Single changes to a minibinder against an alpha/beta fold hydrolase

The target is an alpha/beta fold hydrolase from Litorivicinus lipolyticus.

Target sequence: MHTRVIGGWGFDSAVLAHLGAAQPWYQTLELTEPTVLIGWSLGGVVATEALDHPLVCGLVTLATPGHFGAQVDPRFFHRLQRSVQRDPGAALARFHPWIVGEPFDGKRADTVQLDQGLARLAASDCAGSWAQSPVAQLHLVGRDDVLFSDTDQHAIDGGHGFAWQNRGDTTNAIEAFIDAL

Starting binder sequence: SIFDDLGVDLDEFNDDATEDDIDREADRIRRSGLSPRDKKRLAALLLFYIMFGNSNSDIIRAAARRFLR

Modelled complex:
């Protein structure tokens, strides 16, 4: 019944606070109760790494490729990395509307956290962990996500930021999954 | 990658890009035989590469006007 939301790269996790108690991708995950993890993009990678935690009773991934390195063009990560190193404030001011369709004001990760987050994304491999875990799973992808597609994931109308852009359908899918646990 | 699948050379959209380069590529996408969905995806990705590969705010603004329809 308890949920924990893990935010995506470059966003204040408050962008997903409508889905539950939210924390950024760089914060240590500490669970004291049986919990469904809800991870967005890099947050989906972080949530996946926690699948063997005894208190994780469900996993929801939002816009999380099974293999970022194989499914996302590496030049995407290189361009973001360079831009963050040059001017992280300007980089995120451009990134937020590109992802969710509008500016998003909130707490900014520092440059080291942003750089380490991109490296973690580029090196991630989630598909093996999903296949091997007995934990119940829901994998959602934006129908118009420009970074990857996956016909095995459940499509929601929207892009890589569908969880913000289409809060209604995202919330309904997650609630149905949790109710079925 | 979607760029490889759609035949796009991303190296043409570095700091040397001009407004004329943006106009030509926007017209190329518009006139292509791509599906409307693939046109939107390509436009969004090209805007990304221009925004994060170019320091000139006039060029970024021109790209947003052409690709964000």
């Amino acid at each position: 019944m308890h949920t924990r939301v893990i935010g995506g790269w470059g966003f204040d996790s408050a962008v997903l606070a409508h889905l539950g108690a939210a924390q950024p991708w760089y914060q240590t995950l500490e669970l004291t109760e049986p919990t469904v993890l809800i991870g967005w993009s890099l947050g989906g990678v972080v949530a996946t790494e926690a699948l063997d935690h005894p208190l994780v009773c469900g996993l929801v991934t939002l816009a999380t490729p099974g293999h970022f390195g194989a499914q996302v063009d590496p030049r995407f990560f290189h361009r973001l990395q360079r831009s963050v190193q040059r001017d992280p404030g300007a980089a995120l001011a451009r990134f937020h509307p590109w992802i969710v369709g509008e500016p998003f004001d909130g707490k900014r990760a520092d440059t080291v956290q942003l750089d380490q987050g991109l490296a973690r994304l580029a090196a991630s491999d989630c598909a093996g962990s999903w296949a091997q875990s007995p934990v119940a799973q829901l994998h959602l992808v934006g129908r118009d996500d420009v970074l990857f597609s996956d016909t095995d994931q459940h499509a929601i109308d929207g892009g890589h930021g569908f969880a913000w852009q289409n809060r209604g359908d995202t919330t309904n899918a997650i609630e149905a999954f949790i109710d079925a646990l | 990658s979607i760029f490889d699948d759609l035949g796009v050379d991303l190296d043409e959209f570095n700091d040397d890009a001009t407004e004329d380069d943006i106009d030509r590529e926007a017209d190329r996408i518009r006139r292509s035989g791509l599906s409307p969905r693939d046109k939107k995806r390509l436009a969004a990705l090209l805007l990304f590469y221009i925004m994060f590969g170019n320091s000139n705010s006039d060029i970024i603004r021109a790209a947003a006007r052409r690709f964000l329809r």

Every structure and every verdict on binding here comes from a prediction of the interface, and none from a measurement.

The first variant changes the binder from L to G at position 10, and is predicted to bind far worse than its parent, the starting design. L10 sits in a loop and rests against target R75. With glycine, the model finds no reliable placement for the binder. Losing the side chain probably removes that packing and loosens the loop as well. L10 stays.

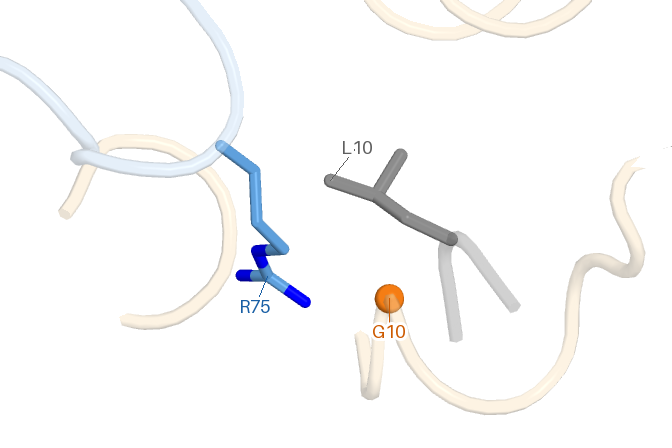
L to G at position 10, laid onto the parent's pose, with the old residue in gray, the new one in orange and target R75 in blue. Throughout, dashed lines are the polar contacts of just the one model drawn; a bond that most other predictions lack is treated as absent in the text.

G to N at position 53 makes the binder much less likely to bind, by the model. This loop glycine only grazes target R79, yet asparagine leaves the docking uncertain. So faint a contact explains little, and the loop may need either the small size of glycine or its freedom to turn sharply. The change is dropped.

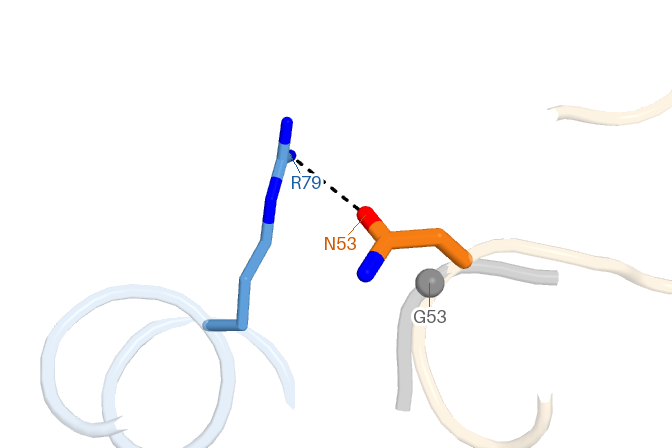
G to N at position 53, with target R79.

With Y to F at position 49, predicted binding is about the same. In the binder's third helix, Y49 lies against target R75, F76 and R79 and hydrogen bonds to the F76 backbone. Phenylalanine lacks the hydroxyl for that bond but keeps the packing and a backbone hydrogen bond to R79. Elsewhere, binder R41 and A44 gain contacts with target V146, while binder R37 loses its salt bridge to target D144. The ring seems to matter more than the hydroxyl. The parent keeps tyrosine.

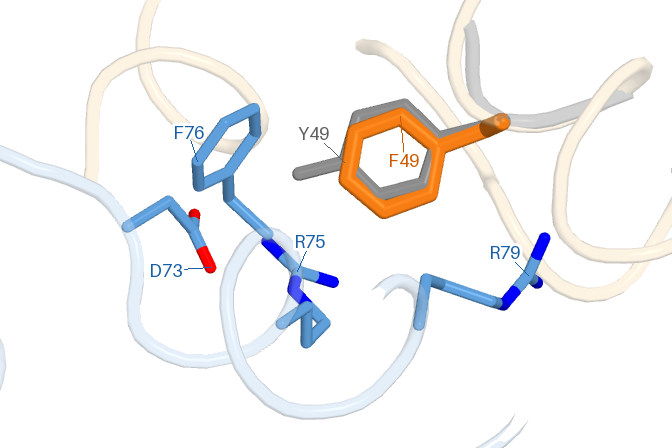
Y to F at position 49, with target D73, R75, F76 and R79.

R to M at position 37 also leaves the binder about as likely to bind, by the model. R37, in the third helix, forms a salt bridge with target D144 and a hydrogen bond to the backbone of target R143. Methionine trades both for simple packing against D144. The polar contacts may add little because water competes for them, or the packing may compensate. The change is not carried forward.

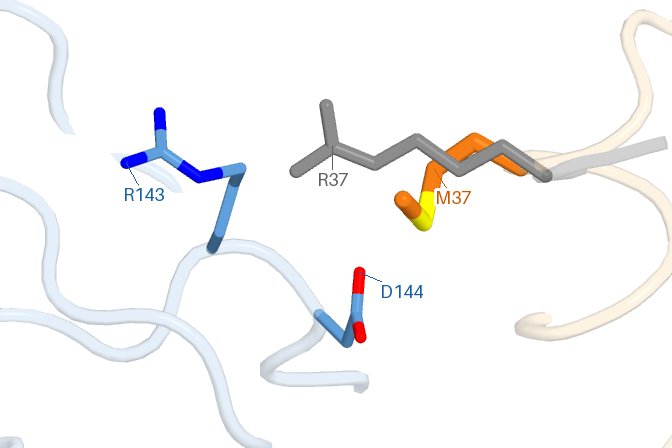
R to M at position 37, with target R143 and D144.

The variant with M to Y at position 51 is predicted to bind worse. Near the end of the third helix, M51 touches both R94 and W98 of the target. Tyrosine retains the packing and backbone hydrogen bond with R94 but loses W98, and binder F48 comes away from target R79. A bulky, rigid ring plausibly fits poorly here and disturbs its neighbours. The parent stands.

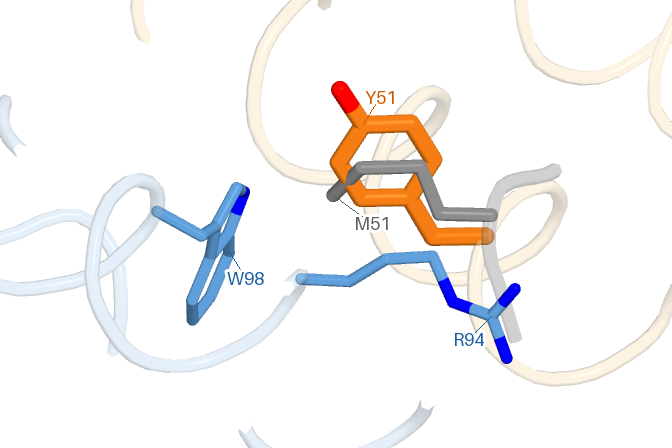
M to Y at position 51, with target R94 and W98.

Changing F to D at position 48 gives far worse predicted binding. F48 reaches from the third helix into a patch formed by target F76, R79, L80 and W98. With aspartate, no bound arrangement is modelled with confidence. A short, charged side chain would leave this largely hydrophobic site unfilled and be costly to bury. F48 is retained.

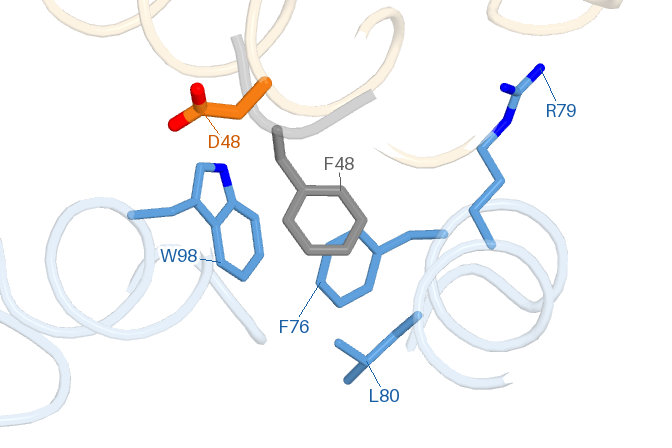
F to D at position 48, with target F76, R79, L80 and W98.

After R to F at position 41, the binder is much less likely to bind, by the model. R41, also in the third helix, leans on target V146, whereas the variant has no dependable docking. The flexible, positive arginine may suit this target loop, which includes D144 and D145, better than a stiff nonpolar ring does, although no salt bridge from R41 is seen. Arginine stays.

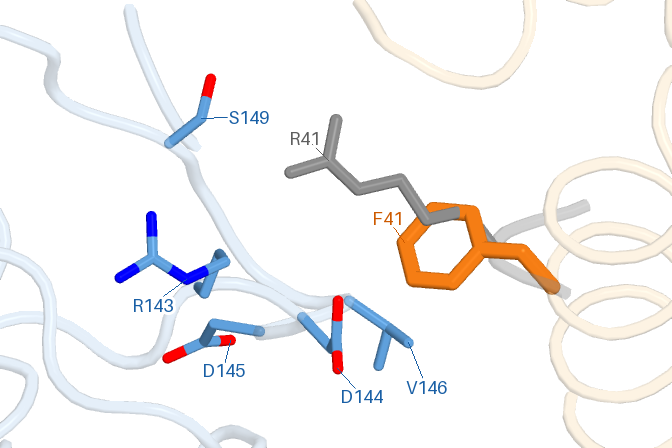
R to F at position 41, with target R143, D144, D145, V146 and S149.

V to I at position 8 makes no appreciable difference to predicted binding. Neither side chain holds a lasting contact with the target from this loop. Binder R41 gains a hydrogen bond to the backbone of target V146 and binder A44 settles against the same residue, without evident benefit. The extra carbon appears to be tolerated, and the parent keeps valine.

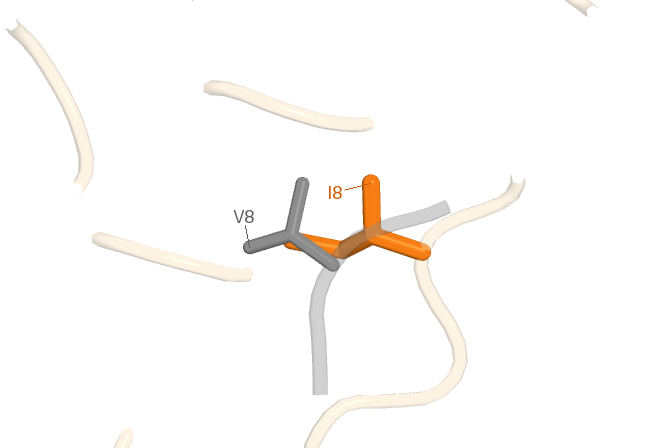
V to I at position 8, with no target residue near enough to be drawn.

F to E at position 13 is predicted to bind far worse. The listed interaction of this loop residue is a backbone hydrogen bond to target R79, which glutamate could in principle keep, yet the model can no longer place the binder with confidence. The contact does not explain the result. The ring may support the binder's own fold, a job that a charged side chain would do poorly. The change is discarded.

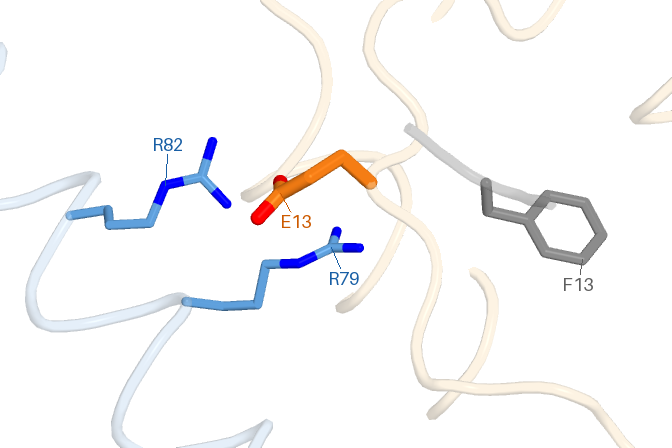
F to E at position 13, laid onto the parent's pose, with target R79 and R82.

By the model, G to K at position 53 leaves the binder far less likely to bind. The light touch on target R79 again gives way to an uncertain docking. Lysine could be repelled by that arginine, but neutral asparagine also fares badly, so a need for glycine's size or backbone freedom is the likelier reading. G53 remains.

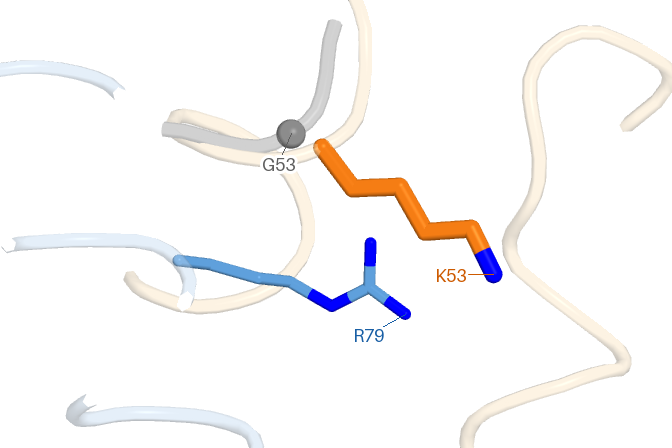
G to K at position 53, with target R79.

Predicted binding is far worse with F to R at position 48. In place of the ring's packing against target F76, R79, L80 and W98, there is no trustworthy bound structure. Arginine is long where aspartate is short, and opposite in charge, so their shared outcome suggests that the site needs a nonpolar occupant. The parent is still the starting design.

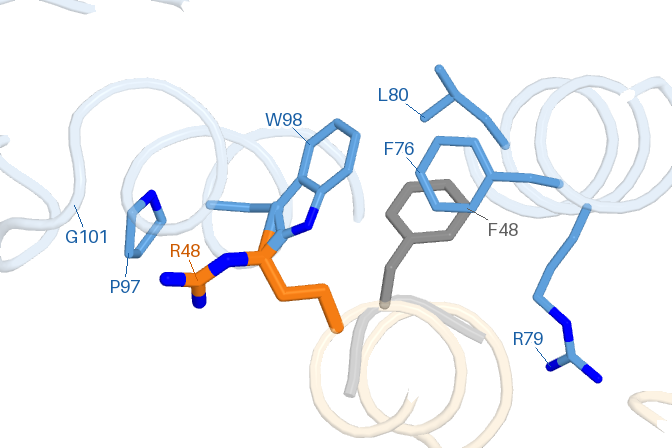
F to R at position 48, with target F76, R79, L80, P97, W98 and G101.

L to S at position 47 is predicted to bind better. L47, in the third helix, only brushes target W98, while serine hydrogen bonds to it. New packing also appears between binder A44 and target V146, binder I60 and target R94, and binder L68 and target W98. In exchange, binder R37 loses its salt bridge, F48 its contact with target R79, and Y49 its bond to the backbone of target F76. The smaller, polar side chain may let the binder settle differently around W98, so the new hydrogen bond need not be the whole cause. This variant becomes the parent.

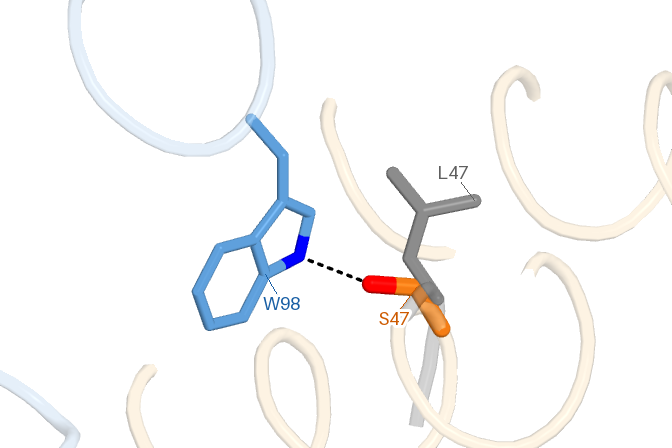
L to S at position 47, with target W98.

On that parent, S to T at position 1 makes binding less likely, by the model. The binder's terminal serine hydrogen bonds to target R75, and threonine keeps no stable contact. Both carry a hydroxyl, so the added methyl group may hinder the orientation that the bond needs. S1 stays.

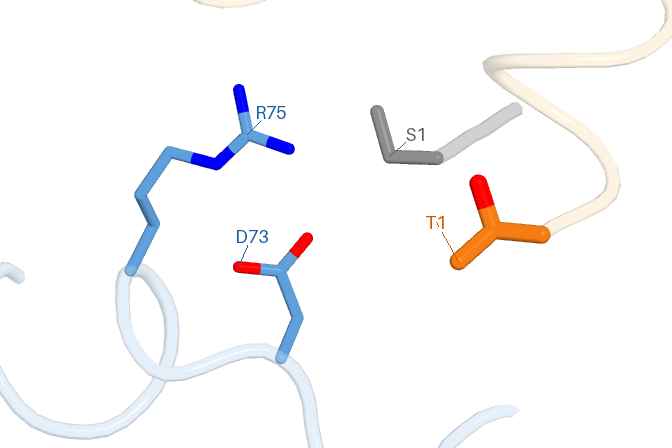
S to T at position 1, with target D73 and R75.

With Y to W at position 49, the binder is more likely to bind, by the model. The parent's tyrosine lies against target R75 and R79 and hydrogen bonds to R79. Tryptophan covers both, bonds to R79 through the backbone, and also reaches target F76. Binder F3 and L45 join it on F76 and binder R37 regains its salt bridge with target D144, though binder L10 leaves target R75. Together with the neutral result for phenylalanine, this suggests that a broader aromatic surface is what helps. The new parent carries S47 and W49.

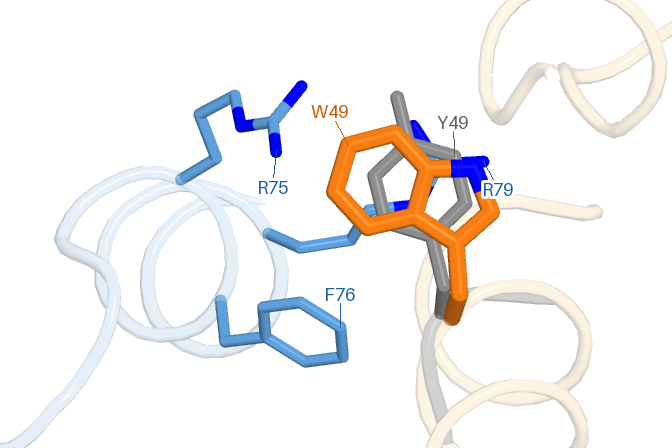
Y to W at position 49, with target R75, F76 and R79.

M to E at position 51 gives better predicted binding. Methionine rests on target R94, whereas glutamate only skims R94 and W98, so direct contacts do not account for the gain. Elsewhere, binder D4 forms a salt bridge with target R75, and binder N54 bonds to the backbone of target R82 and lies against R86. Binder S47 loses its hydrogen bond to target W98, and binder I60 and L68 lose their packing. A flexible, negative side chain may suit this arginine-rich face and allow a favorable shift that the tyrosine ring does not. E51 joins the parent.

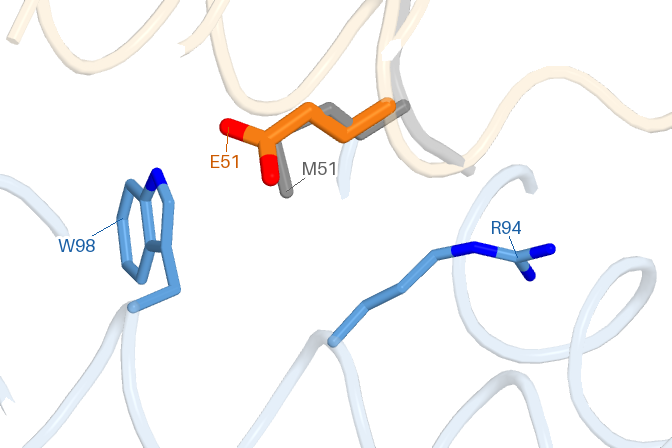
M to E at position 51, with target R94 and W98.

The variant with F to M at position 48 is predicted to bind far worse. Methionine still touches target F76 and W98 but exchanges L80 for I99. Binder L10 comes off target F76, binder F52 comes off target S83, and binder A44 loses its backbone hydrogen bond to W98. Binder D4 also moves near the like charge of target D73. A new salt bridge from binder D15 to target R79 and packing of binder R41 on target F148 do not make up the difference. Being hydrophobic is apparently not enough here, and the shape of the ring seems to matter. The change is dropped.

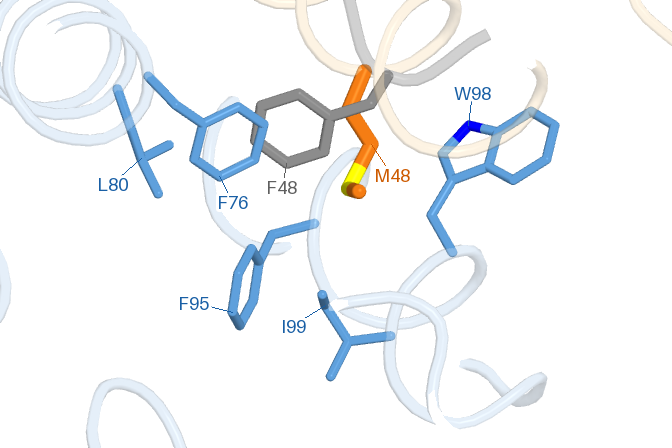
F to M at position 48, with target F76, L80, F95, W98 and I99.

The best design overall combines L to S at position 47, Y to W at position 49 and M to E at position 51. It is predicted to bind far better than the start, and its interface is modelled with confidence.

Final binder sequence: SIFDDLGVDLDEFNDDATEDDIDREADRIRRSGLSPRDKKRLAALLSFWIEFGNSNSDIIRAAARRFLR

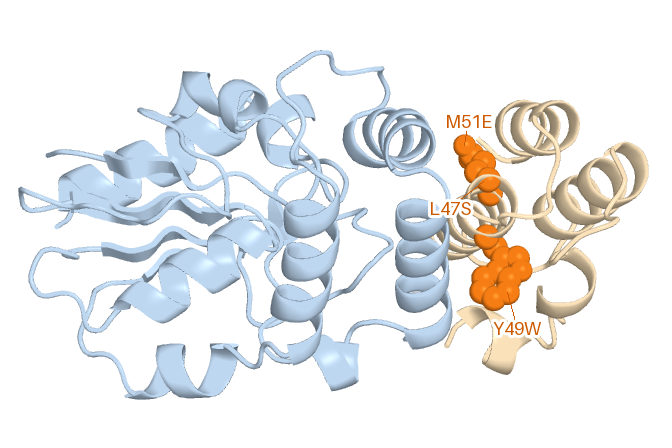
The final complex, with the target in pale blue, the binder in pale orange and the side chains that differ from the start as orange spheres.

Against this target, the predictions favor a helix that presents aromatic side chains to a hydrophobic patch bordered by arginines. Binder F48 meets target F76, L80 and W98, and binder W49 spreads over target R75, F76 and R79. Binder F52, which is never varied, covers target L80, S83, A91, R94 and F95. Beside this core, the model prefers a small polar serine at binder position 47 and an acidic glutamate at 51, though neither holds a strong direct contact in the final complex. It also favors keeping binder S1 by target R75, binder L10 by target F76 and binder R41 on target V146, along with F13 and G53 in the binder's loops. Binder positions 8 and 37 tolerate the changes tried. The predictions argue against a charge or methionine at 48, phenylalanine at 41, tyrosine at 51, threonine at 1, removing the hydrophobic side chains at 10 and 13, and adding a side chain at 53.